Student: The target is a SPOR domain-containing protein from Piscirickettsiaceae: MKLLKKFGLAILGLLGASHAQAYLYGCELVAQMAGPAYEIRNQRVASLLIPEQLPSEFQLTLLEQNGGWFIYQADTEWFSKTTCGPIIKQDRSQKAYEFSPVLFNRQTGMSAVINGSFLIKTYKEADIDKIAEQYGFVKVTQLPNRFTAIFDVKPQTSYDELLQRLDRDKNIQVAAPLLSEPRYRLR

The starting antibody Fv, with heavy (HC) and light (LC) chains each numbered sequentially, is: VH: QVQLVQSGAEVKKPGASVKVSCKGSGYVFAANDIHWVRQAPGQRLEWIGEIGPVLKETKYNQKFKGRVTLTVDISASTAYMELSSLRSEDTAVYYCARAVQRHDLLWFDIWGQGTLVTVSS VL: DVVMTQSPLSLPVTPGEPASISCRSSQSLENYIGLNLLNWYLQKPGQSPQLLIYGASNRFSGVPDRFSGSGSGTDFTLKISRVEAEDVGVYYCMQEYQLPYTFGQGTKVEIK

Tutor: Every structure and binding outcome here is predicted, not measured.

Student: What's the verdict on swapping HC alanine 30 to tyrosine?

Tutor: Unfavorable: much weaker predicted binding. In CDR-H1, Ala30 rests against target Ile50. With tyrosine, the antibody cannot be placed reliably, perhaps because the ring needs too much room.

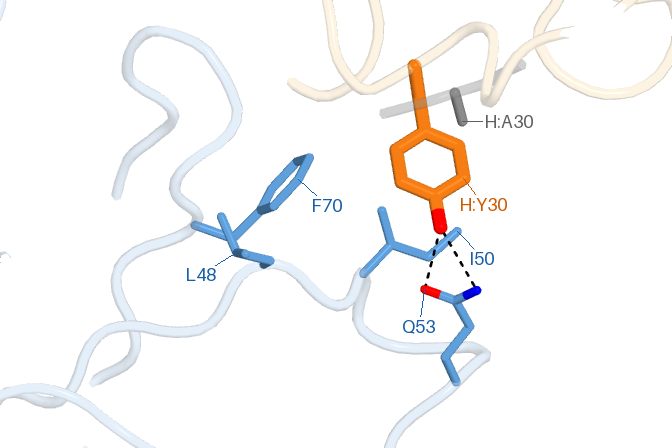
HC alanine 30 (gray) to tyrosine (orange), with target Leu48, Ile50, Gln53 and Phe70 in blue. These views use one predicted model apiece and draw its polar contacts as dashes; the text follows the consensus of the predictions, so the two can differ.

Student: Does changing HC valine 54 to histidine and LC leucine 35 to phenylalanine leave binding unchanged?

Tutor: No, predicted binding goes down. HC Val54 in CDR-H2 meets target Phe70, while LC Leu35 in CDR-L1 meets target Leu143 and Ile150. These greasy patches may prefer aliphatic side chains, but the variant's placement is uncertain and neither swap is isolated.

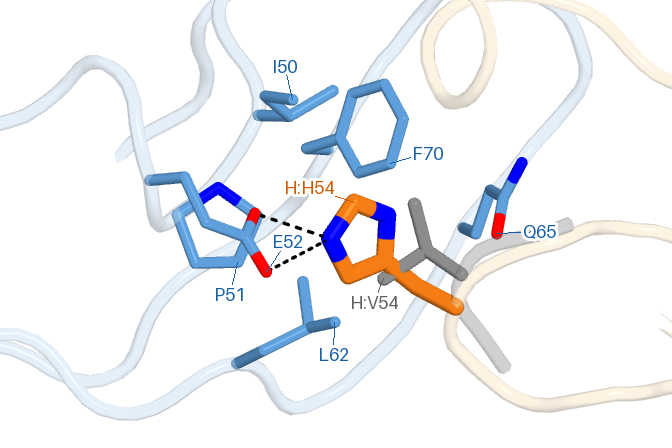
HC valine 54 to histidine, with target Ile50, Pro51, Leu62 and Phe70.

Student: True or false: swapping HC alanine 30 to lysine gives about equal binding?

Tutor: False; the variant is predicted to bind far worse, with no dependable arrangement on the target. Lysine and tyrosine both suggest that the spot beside target Ile50 suits something small.

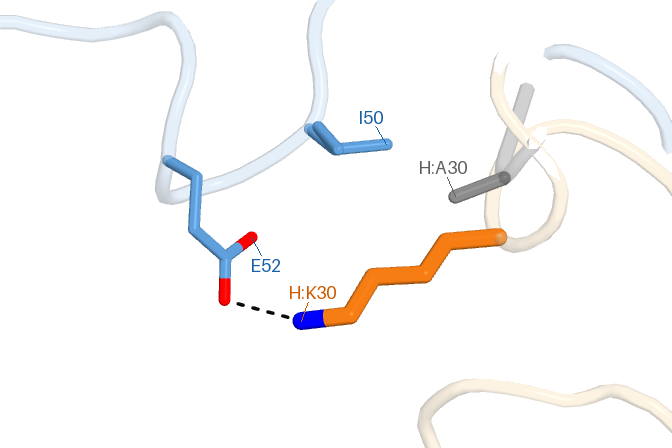
HC alanine 30 to lysine, with target Ile50 and Glu52.

Student: How do you rate HC histidine 103 to valine with LC tyrosine 32 to valine?

Tutor: Very harmful, by prediction. In CDR-H3, His103 hydrogen-bonds to target Ser117 and lies against Val140, while LC Tyr32 only grazes target Leu186. Valine's side chain cannot make that bond, a plausible cost, though no trustworthy complex emerges and either swap could be responsible.

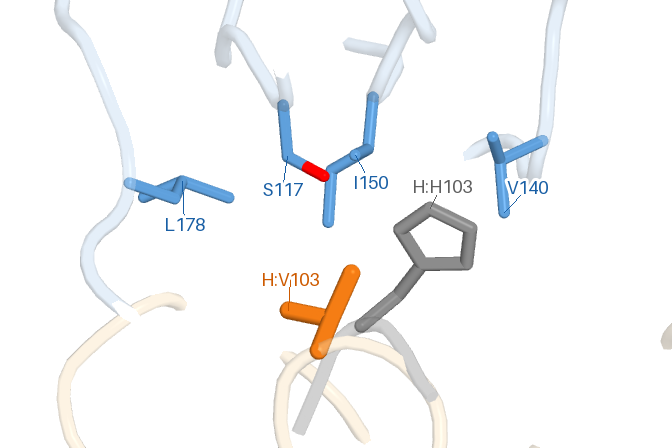
HC histidine 103 to valine, with target Ser117 and Val140.

Student: Is LC tyrosine 32 to phenylalanine likely to hurt?

Tutor: No, predicted binding stays about the same. Removing the hydroxyl loses the faint touch on target Leu186, which apparently matters little. The starting design remains the current lead.

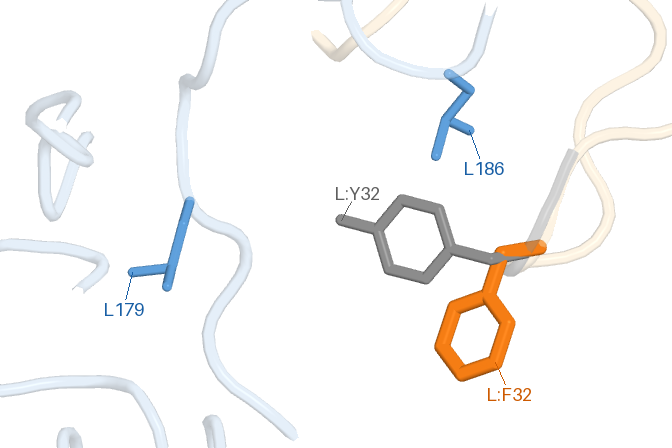
LC tyrosine 32 to phenylalanine, with target Leu179 and Leu186.

Student: Is LC serine 57 to asparagine a favorable change?

Tutor: Yes, predicted binding improves, making this the current lead. In CDR-L2, Ser57 brushes target Gln142, and the longer asparagine also reaches Thr141. Elsewhere, HC Val54 gains contact with target Leu62. An amide may suit this polar stretch of strand, though such light contacts explain little.

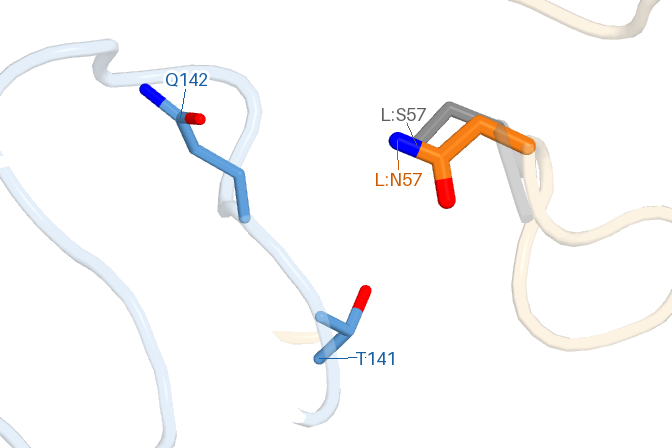
LC serine 57 to asparagine, with target Thr141 and Gln142.

Student: What's the verdict on LC glutamate 96 to aspartate plus LC tyrosine 97 to serine?

Tutor: Indifferent: no real predicted change, so neither is kept. In CDR-L3, aspartate preserves the salt bridge and backbone hydrogen bond with target Arg183. Serine preserves the backbone bond to target Arg187, which seems not to need a ring. HC Asp104 adds a backbone bond to target Arg183 without evident benefit.

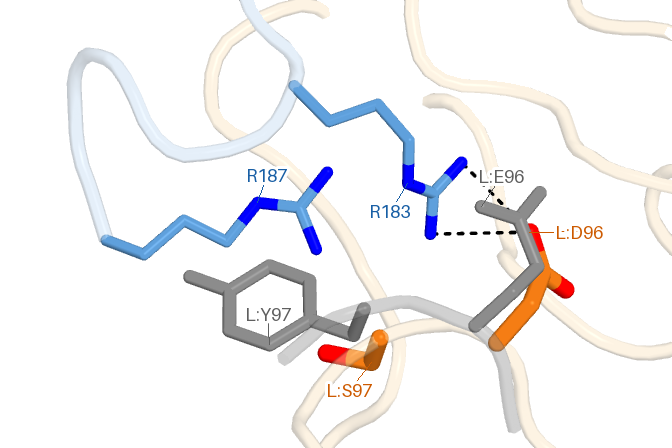
LC glutamate 96 to aspartate and tyrosine 97 to serine, with target Arg183 and Arg187.

Student: Does LC tyrosine 97 to arginine plus LC tyrosine 101 to leucine leave binding unchanged?

Tutor: No, predicted binding goes up, and both join the current lead. LC Tyr97's backbone bond to target Arg187 disappears, as do LC Tyr101's hydrogen bonds to target Arg183 and Tyr184. Both replacements merely skim Tyr184, but LC Glu96 gains a backbone bond to it. The loop may settle better, though the contacts don't fully explain the gain, and neither swap can take sole credit.

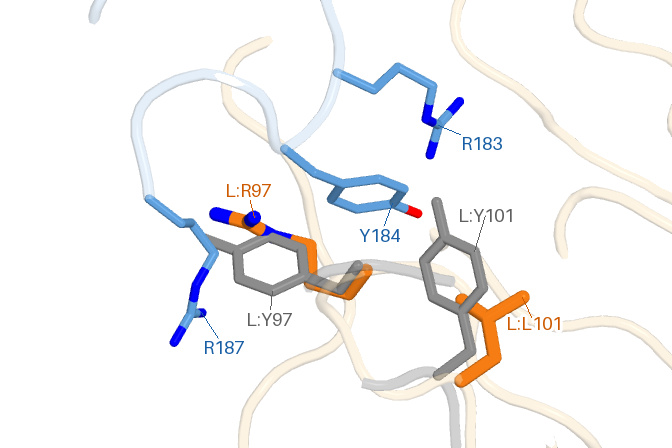
LC tyrosine 97 to arginine and tyrosine 101 to leucine, with target Arg183, Tyr184 and Arg187.

Student: True or false: HC alanine 31 to glutamate roughly matches the current lead?

Tutor: False; modelled binding is far worse. HC Ala31 lightly touches target Ile50, Gln65 and Phe70. Glutamate brushes more residues without gripping any, and HC Val54 loses its packing against target Ile50. A larger, charged group probably fits poorly beside this hydrophobic patch.

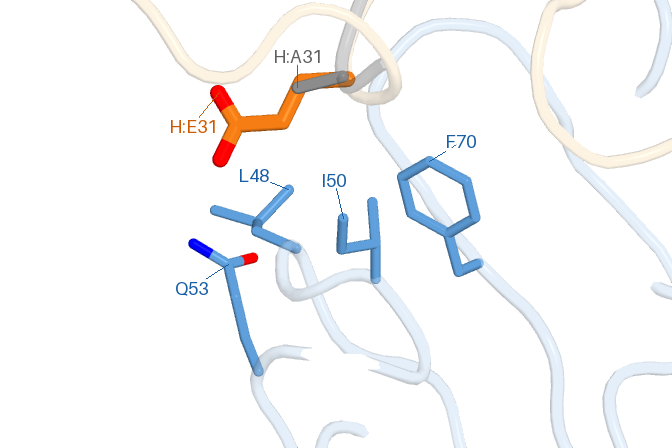
HC alanine 31 to glutamate, with target Leu48, Ile50, Gln53 and Phe70.

Student: How do you rate LC leucine 99 to tyrosine?

Tutor: Very harmful to predicted binding. In CDR-L3, Leu99 nestles against target Tyr184. The longer, rigid tyrosine may not fit there, but the variant yields no reliable complex to inspect.

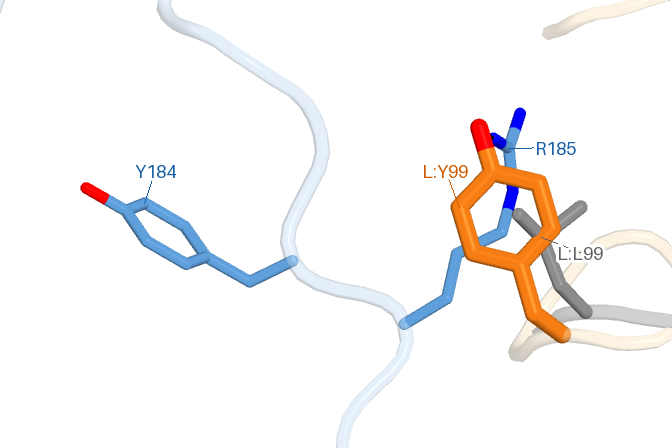
LC leucine 99 to tyrosine, with target Tyr184 and Arg185.

Student: Is a step combining HC alanine 31 to leucine and HC valine 54 to tryptophan likely to hurt?

Tutor: Yes, it is predicted to hurt badly. Leucine presses on target Ile50 and Phe70, and tryptophan adds target Glu52 to valine's contacts. HC Lys59 also gains target Leu186. However, HC Val28 loses its packing against target Gln53, and hydrogen bonds vanish from HC Asp33 to target Gln65 and from LC Asn57 to target Gln142. The added bulk may shift the whole antibody.

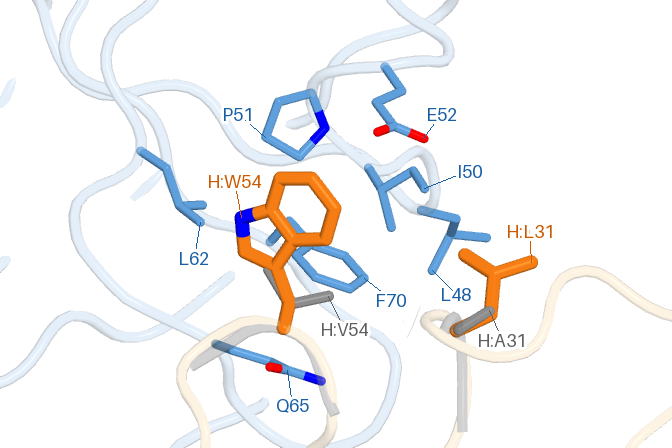
HC alanine 31 to leucine and valine 54 to tryptophan, with target Ile50, Glu52, Gln65 and Phe70.

Student: Is HC aspartate 33 to asparagine favorable?

Tutor: Yes, predicted binding strengthens, and this becomes the current lead. The CDR-H1 hydrogen bond to target Gln65 survives, and HC Gln101 gains one to neighboring target Asn66. Asparagine offers a similar shape without the charge, so it may be easier to bury against these neutral amides.

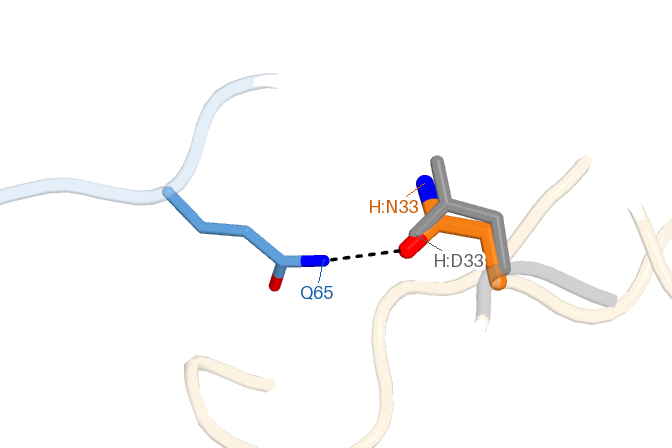
HC aspartate 33 to asparagine, with target Gln65.

Student: What's the verdict on LC asparagine 36 to glycine?

Tutor: No real predicted change, so asparagine stays. Either residue just grazes target Pro144. LC Asn58 switches its hydrogen bond from target Thr141 to the Gln142 backbone. HC Arg102 loses its salt bridge to target Asp152, and HC His103 its bond to target Ser117, so those links may be individually less important than they look.

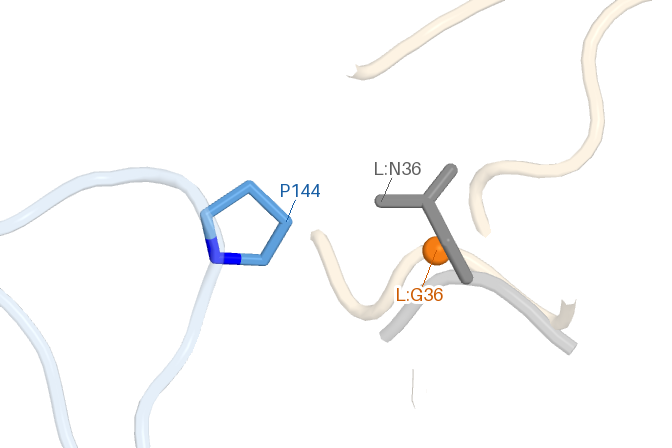
LC asparagine 36 to glycine, with target Pro144.

Student: Does LC isoleucine 33 to valine leave binding unchanged?

Tutor: Yes, essentially unchanged in the prediction. Both branched side chains lean on target Leu178, so the extra carbon seems dispensable. HC Gln101 loses its bond to target Asn66 without clear cost. The current lead keeps isoleucine.

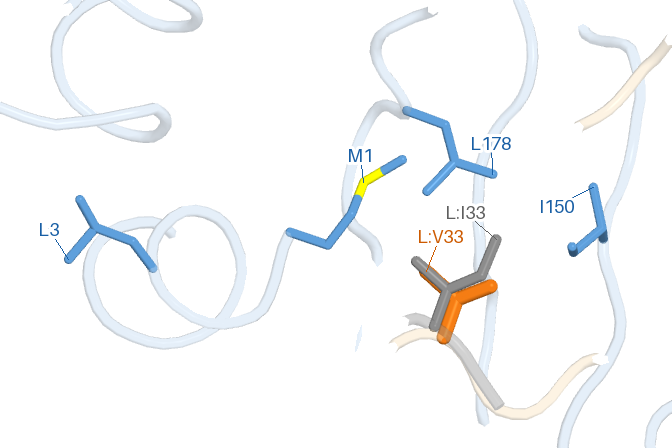
LC isoleucine 33 to valine, with target Ile150 and Leu178.

Student: True or false: LC leucine 37 to lysine binds about as well as the current lead?

Tutor: False; it is expected to bind worse. Both residues make only glancing contact with target Arg183, but lysine brings a like charge that may repel it. The links from HC Gln101 to target Asn66 and HC Arg102 to target Asp152 also disappear.

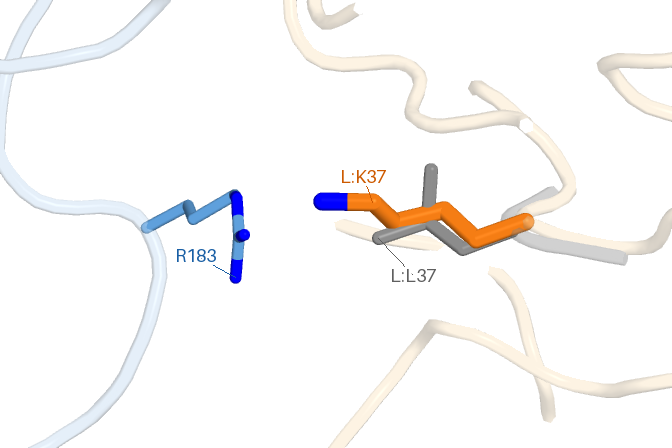
LC leucine 37 to lysine, with target Arg183.

Student: How do you rate LC asparagine 57 to glutamine?

Tutor: Neutral, by prediction, so asparagine stays. In the current lead, LC Asn57 hydrogen-bonds to the backbone of target Gln142, and glutamine's longer amide does the same.

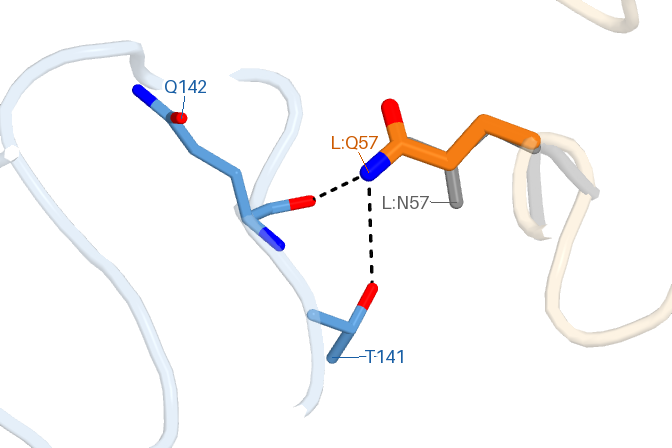
LC asparagine 57 to glutamine, with target Thr141 and Gln142.

Student: Which design ranks best overall?

Tutor: The one combining LC serine 57 to asparagine, tyrosine 97 to arginine and tyrosine 101 to leucine with HC aspartate 33 to asparagine. It is predicted to bind far better than the start, with a confidently modelled interface: VH: QVQLVQSGAEVKKPGASVKVSCKGSGYVFAANNIHWVRQAPGQRLEWIGEIGPVLKETKYNQKFKGRVTLTVDISASTAYMELSSLRSEDTAVYYCARAVQRHDLLWFDIWGQGTLVTVSS VL: DVVMTQSPLSLPVTPGEPASISCRSSQSLENYIGLNLLNWYLQKPGQSPQLLIYGANNRFSGVPDRFSGSGSGTDFTLKISRVEAEDVGVYYCMQERQLPLTFGQGTKVEIK

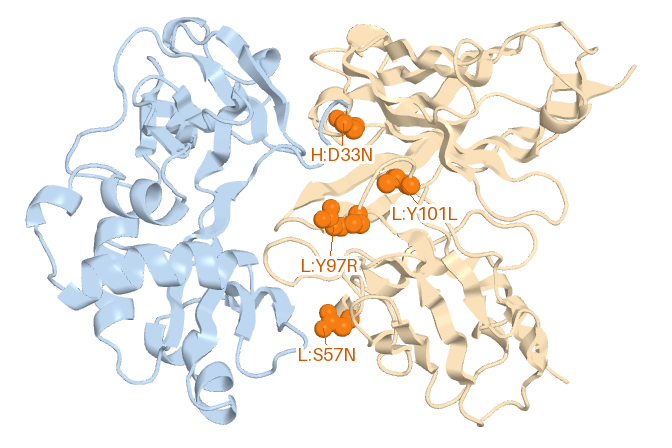
The whole final complex, with the target pale blue, the antibody pale orange and side chains that differ from the start as orange spheres.

Student: What does this target want from a binder?

Tutor: The predictions favor compact hydrophobic residues around target Ile50 and Phe70, namely HC Val28, Ala30, Ala31 and Val54. Aliphatic packing continues with HC Leu55 on target Leu62, and LC Ile33, Leu35 and Leu99 on target Leu178, Ile150 and Tyr184, respectively.

Among polar contacts, they favor neutral amides at HC 33 and LC 57, facing target Gln65 and Gln142. The best design also has HC His103 by target Ser117, an acid at LC 96 for target Arg183, and LC Arg97 and Leu101 as a pair.

They argue against bulk or charge at HC 30 and 31, tyrosine at LC 99 and lysine at LC 37. Extra local contact is no guarantee of better predicted binding, especially when it costs hydrogen bonds elsewhere.